Client: The target is an ELMO domain-containing protein from Mesangiospermae: MFLCIITESFQRLLNKQDGHRAEWEYPFAVAGINISFMLTQMLDLKAGYPSSLSGICFLQLLEDDEMAFDNLFCVAFQMMDAQWLAKRATYMEFNDVLKSTRMELELELALEGISSVKDLPAYNLLR

The starting antibody Fv, numbered sequentially along each chain, is: VH: QVQLVQSGAEVKKPGESVKVSCKASGYTSTKRPIHWVRQAPGQGLEWMGWIIPRNGKKQYNEKFKGRVTITADKSTSTAYMELSSLRSEDTAVYYCARWAVGVQYWGQGTTVTVSS VL: DIQMTQSPSSLSASVGDRVTITCKASQNIDIYLAWYQQKPGKAPKLLISSANILGSGVPSRFSGSGSGTDFTLTISSLQPEDFATYFCQQIYRLPFTFGQGTKVEIK

Computed backbone of the complex, before any changes:
Amino acid sequence: MFLCIITESFQRLLNKQDGHRAEWEYPFAVAGINISFMLTQMLDLKAGYPSSLSGICFLQLLEDDEMAFDNLFCVAFQMMDAQWLAKRATYMEFNDVLKSTRMELELELALEGISSVKDLPAYNLLR
Amino acid sequence: QVQLVQSGAEVKKPGESVKVSCKASGYTSTKRPIHWVRQAPGQGLEWMGWIIPRNGKKQYNEKFKGRVTITADKSTSTAYMELSSLRSEDTAVYYCARWAVGVQYWGQGTTVTVSS
Amino acid sequence: DIQMTQSPSSLSASVGDRVTITCKASQNIDIYLAWYQQKPGKAPKLLISSANILGSGVPSRFSGSGSGTDFTLTISSLQPEDFATYFCQQIYRLPFTFGQGTKVEIK
């Protein structure tokens, strides 16, 4: 979260609006917490190694780049924000948008040819 | 294009070991798992384990832990699966595979027959 | 381990028929299910990833649906080359387990 706040891409996210900013400030804080938790669950470190294909791919990214968690968090946040704004989502739709974000991220991690976070199609959301 | 080519058929006696090779050609990422799967005659498929060739990290199906050893030599783009203390129940076709969303590559299979 | 149970174990159908094969997981696997076709003496061939994503080069008559514990593979119009055994597989949690298979025979 802290690194995302510093990056130019995240600063644009905080300023980018198609509507009233106050209407989804609450979802921002909740989204950040839930995305961090989601990424931690994908690694499933209680078992000593991830048990899912997307978690295995995520761990391999972390081994090559200490910033992979932070960068992936930023990507996931941008994915969720884009879906939230496009749907004009309300509080009632929060869990649906988070689940959709998780599924999209997991699918991208398992694509052929992903060697770094920069290779993810959604990385282009960070510019 | 990616192609996985396995070593030839083997006939073994109970108590022996077998080592099957799987050579990858074409584009291959050493950061992604190579999986091993077996299929006994007339039976379903059974996942045995995987290895990431770049770093040697691996995991096994607990059913085979203690008898299976999966290794890789990234300089030759070859993965290996060794099964020890063979029993007649280990008679099967053994496959190596690489899995991604929407696309997978499988070796042609290696028949291992365990008989006295 | 997550048990994958397919139904039916075998079926007979005519060319042109709609064929439906089901796969049930013993616990929630979300969408992390693949479908395979296997012909005698050949390795499995990927048909569907992630419950409903058509594999590369797979004819559009194949489709998948479902999430959670209940999944379906559909062949909209059976062709002679579709005579094979079909397997589901979960890729949600290790060990990655397969269904027992469904043999499709053409009348």

Consultant: All structures and binding outcomes here are computed predictions, not measurements.

Client: What happens in the first trial, with VH V101F and VL I91L?

Consultant: Predicted binding is far weaker, so the starting design remains the parent, the running best on which trials build. VH V101 rests against target L107 and A110 and shares a backbone hydrogen bond with A110, while VL I91 grazes target S52 and L53. The variant cannot be placed reliably. A phenyl ring may be too bulky for valine's spot, but either mutation could be responsible.

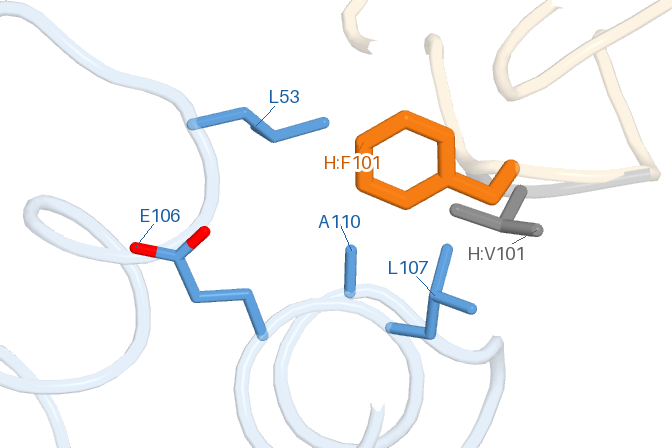
VH V101F overlaid on the parent's pose near target L107 and A110, with the old side chain gray, the new one orange and target residues blue. In every panel, a dashed line is a polar contact in that particular model; a bond that most other predictions lack is treated as absent in the text.

Client: What about VH G102D with VL I91T?

Consultant: Computed binding goes up, and both mutations carry forward. VH G102 has no stable contact, whereas aspartate lies against target L111 and hydrogen-bonds to the E112 backbone. Neighboring VH V101 and V103 gain contacts with target L111 and E112, respectively. VL T91 loses isoleucine's faint contacts, so a closer-fitting CDR-H3 seems the likelier cause, though neither mutation is tested alone.

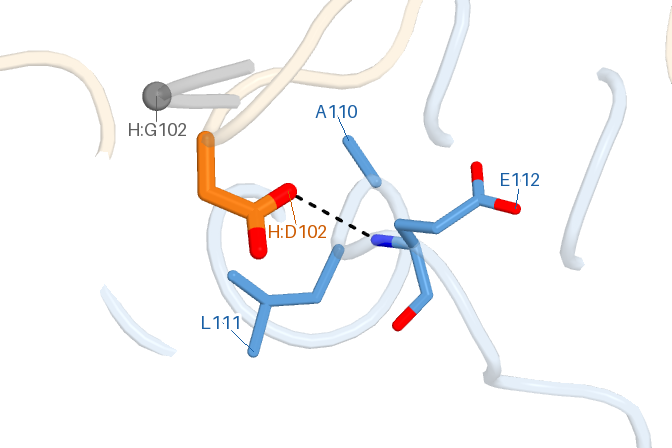
VH G102D beside target A110, L111 and E112.

Client: And VH I52K, D102E and Y105L, plus VL L94G?

Consultant: Predicted affinity is much lower, so the parent stays. There, VH I52 touches target Y49, VH D102 and Y105 engage target E112, and VL L94 meets target S51. The variant has no dependable pose to compare. Charging a hydrophobic contact or loosening a loop with glycine could hurt, but the effects cannot be separated.

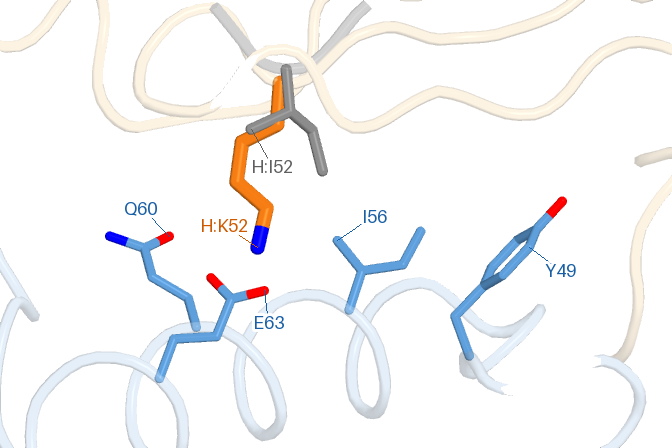
VH I52K with target Y49, I56, Q60 and E63.

Client: How do VH R32K and VL D30E fare?

Consultant: This variant is expected to be a stronger binder and becomes the parent. VH R32 touches target C57 and hydrogen-bonds to the backbone of L109 and I114; lysine bonds to the backbone of E112 and I114. VL D30 has no lasting contact, but the longer glutamate reaches target R102 for a salt bridge. Either change could contribute.

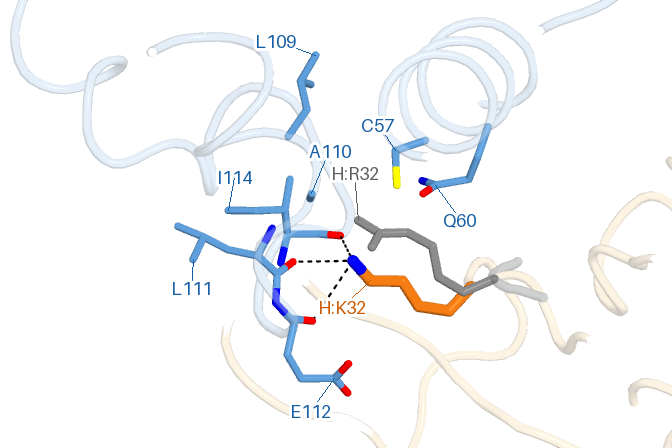
VH R32K among target C57, L109, E112 and I114.

Client: What does VH N55S do?

Consultant: It is predicted to improve binding and is kept. In CDR-H2, asparagine only brushes target E63, whereas serine hydrogen-bonds to it. The compact hydroxyl probably fits that carboxylate better, even though VH K57 loses its salt bridge to the same residue.

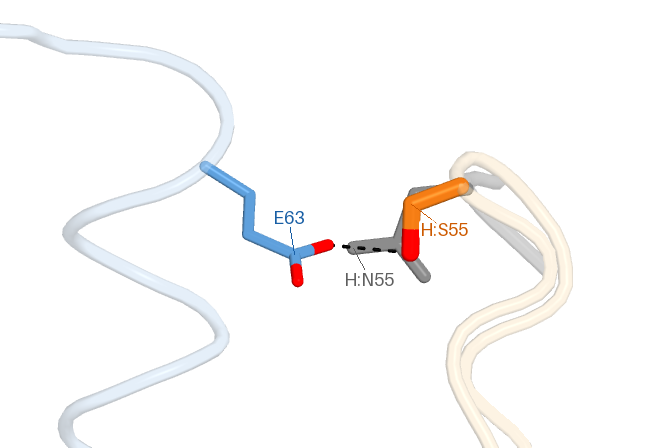
VH N55S next to target E63.

Client: What comes of VH S29A and P33A with VL Y32F and T91I?

Consultant: Predicted affinity is higher, making this the parent. VH A29 gives up a faint contact with target S115. VH A33 trades proline's packing against target I56 for a hydrogen bond from its own backbone to target Q60, plausibly through the amide hydrogen that proline lacks. VL F32 loses tyrosine's hydrogen bonds to target R102 and E106 but lies against E106 and L107. VL 91 reverts to isoleucine, losing a backbone bond that threonine has by now formed with target L53. No single mutation can take the credit.

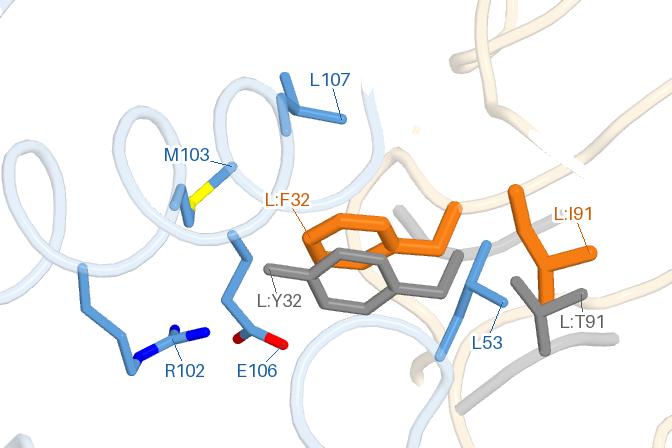
VL Y32F and T91I with target L53, R102, E106 and L107.

Client: And VH K58R with VL G55Q?

Consultant: Computed binding is about the same, and neither is kept. Both positions lack steady target contact before and after, which probably explains it.

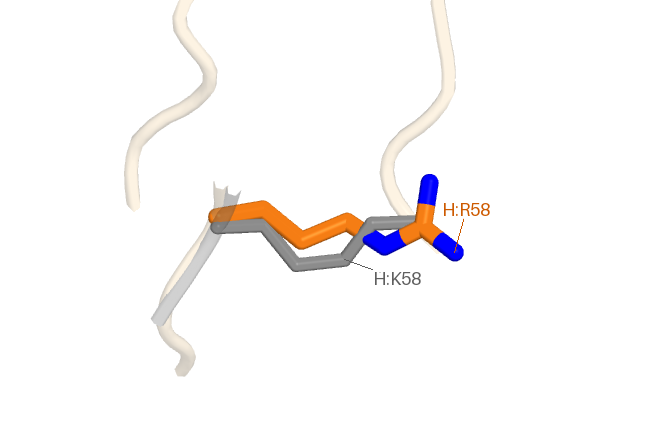
VH K58R, with no target residue close enough to draw.

Client: How about VH R98Y and Y105H with VL Y92F and L94R?

Consultant: Together they are predicted to impair binding, so they are dropped. VH R98 forms a salt bridge with target E112, which tyrosine merely leans against. VH H105 replaces packing against that glutamate with a hydrogen bond. VL 92 still skims target S51 and S52, and VL R94 keeps leucine's contacts with target S51 while adding a bond to the P50 backbone. The lost charge pair may outweigh the new bonds, though the trial does not isolate it.

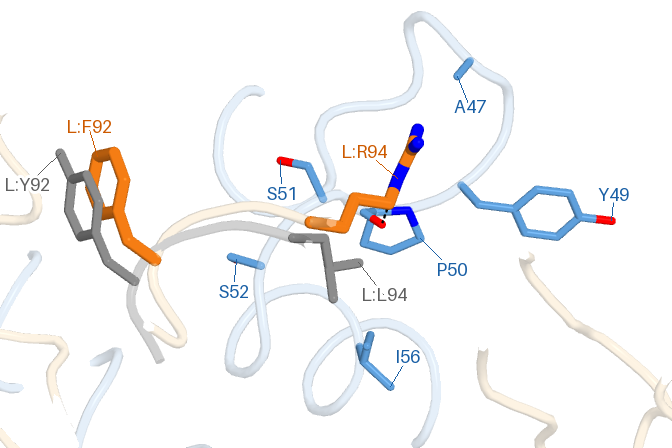
VL L94R and Y92F near target P50, S51 and S52.

Client: What if VH K58R comes with VL N52S?

Consultant: Predicted affinity is essentially unchanged, and the parent stands. Neither the old nor the new residues engage the target consistently.

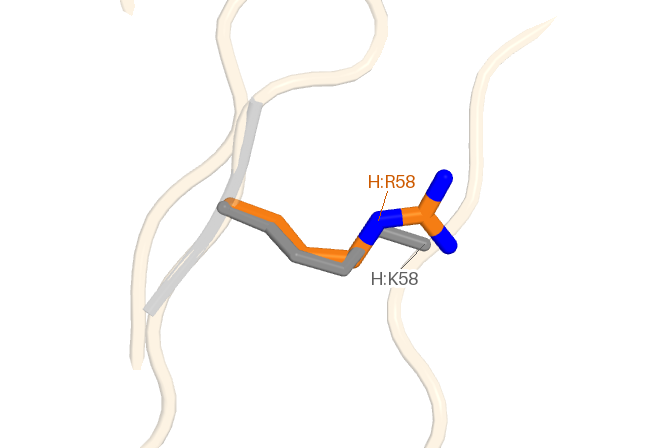
VH K58R, without any target residue in drawing range.

Client: What about VH K31H and Q59I?

Consultant: Computed binding goes down, so both are discarded. VH K31 forms a salt bridge with target D64 and bonds to the S115 backbone. Histidine, shorter and mostly neutral, only grazes target Q60. VH I59 exchanges glutamine's hydrogen bond to the target P50 backbone for packing against Y49. Either loss could matter.

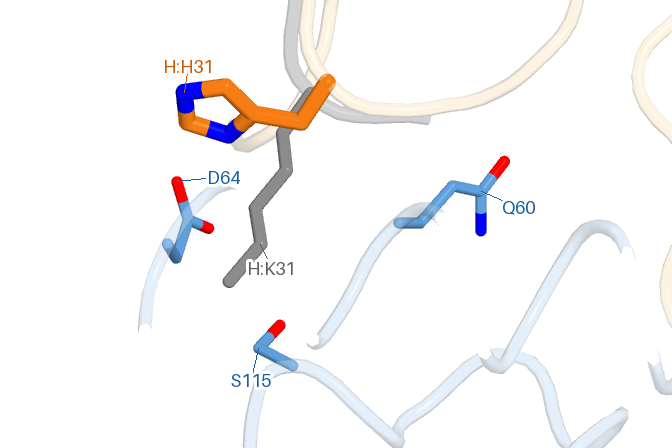
VH K31H with target Q60, D64 and S115.

Client: And VH K57M with VL L94T?

Consultant: Predicted binding holds roughly level, leaving the parent in place. VH M57 settles against target L59, which lysine scarcely reaches. VL T94 preserves leucine's packing and backbone bond with target S51, suggesting that this contact depends more on loop shape than on the side chain.

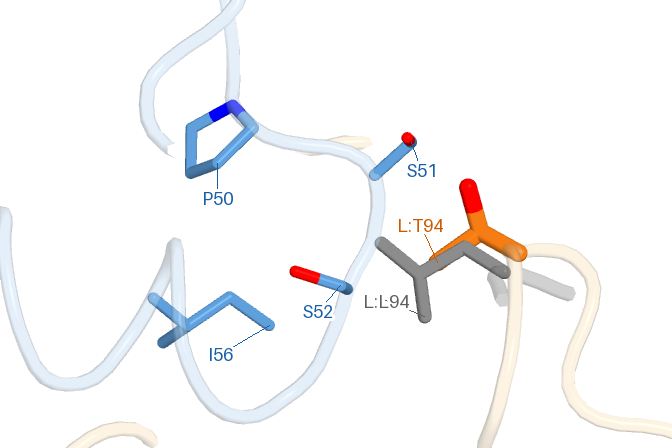
VL L94T beside target P50, S51, S52 and I56.

Client: How does VH Q104S fare?

Consultant: It is expected to bind about as well and is not adopted. Although the position lies in CDR-H3, neither glutamine nor serine makes a persistent target contact.

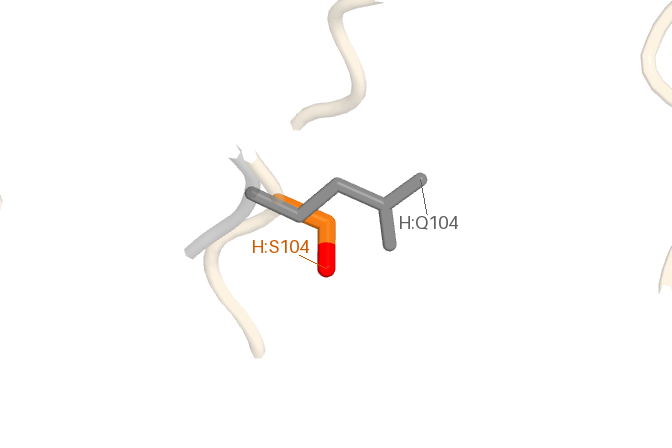
VH Q104S, with no target residue near enough to show.

Client: What happens with VL R93P and L94R?

Consultant: This is expected to be a far weaker binder, so the parent remains. VL R93 and L94 both rest against target S51, and neither replacement holds any contact. The pose shifts, with VH W50 leaving target P50 and L59, and VH Q59 losing its bond to target P50. Since VL L94R keeps the local contacts in its earlier trial, proline distorting CDR-L3 is the likelier cause.

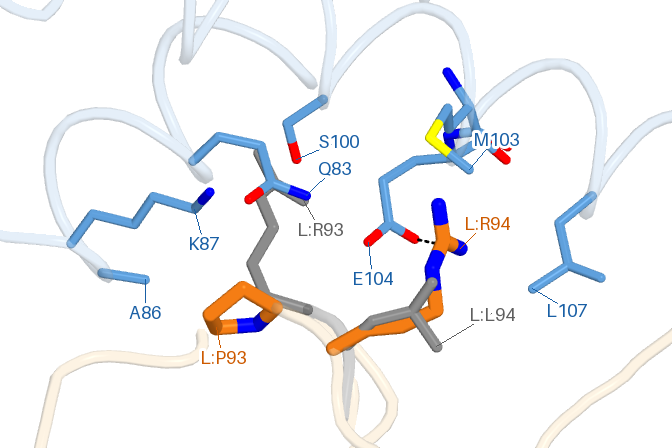
VL L94R and R93P, with the parent overlaid on the variant's pose, near target Q83, K87, M103 and E104.

Client: And VH K58R alone?

Consultant: Computed binding hardly moves, and lysine stays. Neither side chain has a stable partner on the target, consistent with the paired trials.

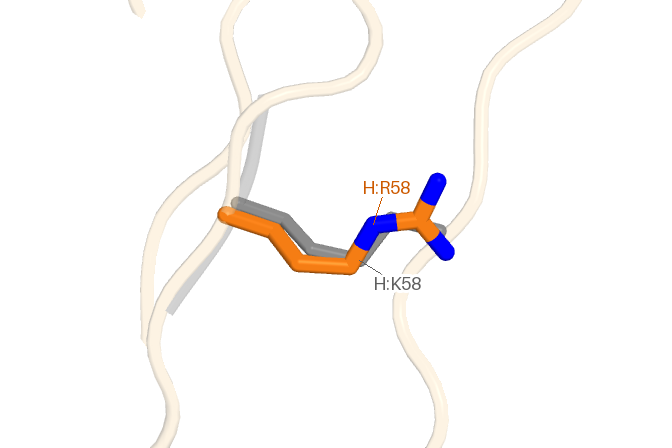
VH K58R, with no target residue within drawing distance.

Client: What does VH Q59H do?

Consultant: Predicted affinity is similar, so the parent is retained. Histidine swaps the bond to the target P50 backbone for contact with Y49, much as isoleucine does. That suggests the bond is dispensable and points to VH K31H as the costlier half of the earlier pair.

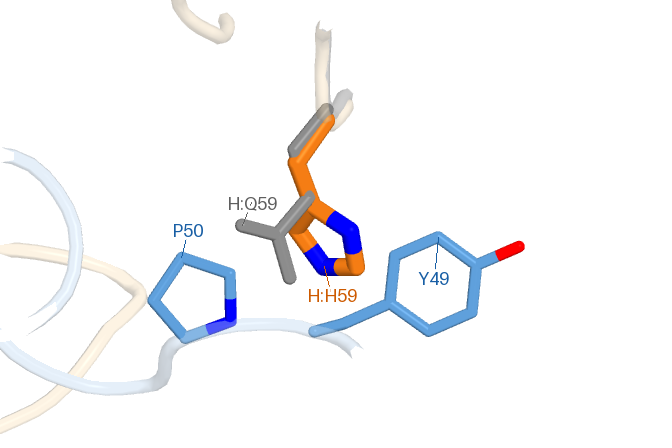
VH Q59H beside target Y49 and P50.

Client: Which design is best overall?

Consultant: The current parent, whose predicted binding is far stronger than the starting design's. It carries VH S29A, R32K, P33A, N55S and G102D, plus VL D30E and Y32F: VH: QVQLVQSGAEVKKPGESVKVSCKASGYTATKKAIHWVRQAPGQGLEWMGWIIPRSGKKQYNEKFKGRVTITADKSTSTAYMELSSLRSEDTAVYYCARWAVDVQYWGQGTTVTVSS VL: DIQMTQSPSSLSASVGDRVTITCKASQNIEIFLAWYQQKPGKAPKLLISSANILGSGVPSRFSGSGSGTDFTLTISSLQPEDFATYFCQQIYRLPFTFGQGTKVEIK

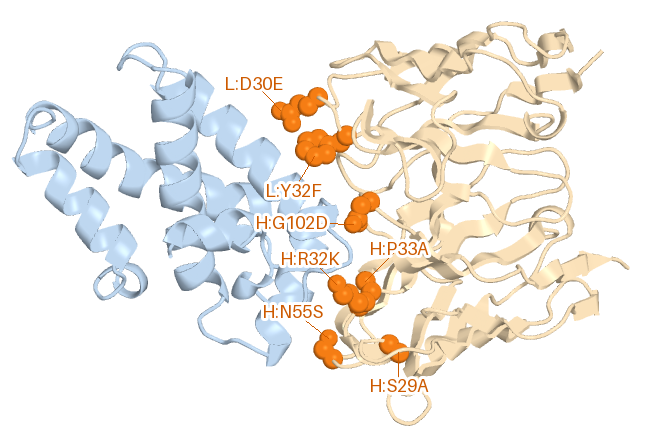
The whole final complex, with the target pale blue, the binder pale orange and side chains that differ from the start as orange spheres.

Client: What does this target want from a binder?

Consultant: The predictions favor complementary charges: VH K31 and R54 facing target D64, VH R98 facing target E112, and VL E30 reaching target R102. They also favor a small hydrogen-bond donor at VH 55 for target E63. The best design holds the backbone of the target's loop around E112 through VH K32 and D102, and reaches target Q60 through the VH A33 backbone, though these mutations each arrive alongside others.

Hydrophobic side chains supply much of the packing: VH W50 and I52 around target L59, a compact VH V101 against target A110 and L111, and VL I31 and F32 along the target helix bearing M103 and L107. VL 93 and 94 should keep CDR-L3 against target S51, while the mutations tried at VH 58 and 104 or VL 52 and 55 offer little.

Judging from combined mutations, the predictions argue against removing the positive charge at VH 31 or 98, adding bulk at VH 101, or placing proline at VL 93. More tentatively, they disfavor lysine at VH 52 and glycine at VL 94.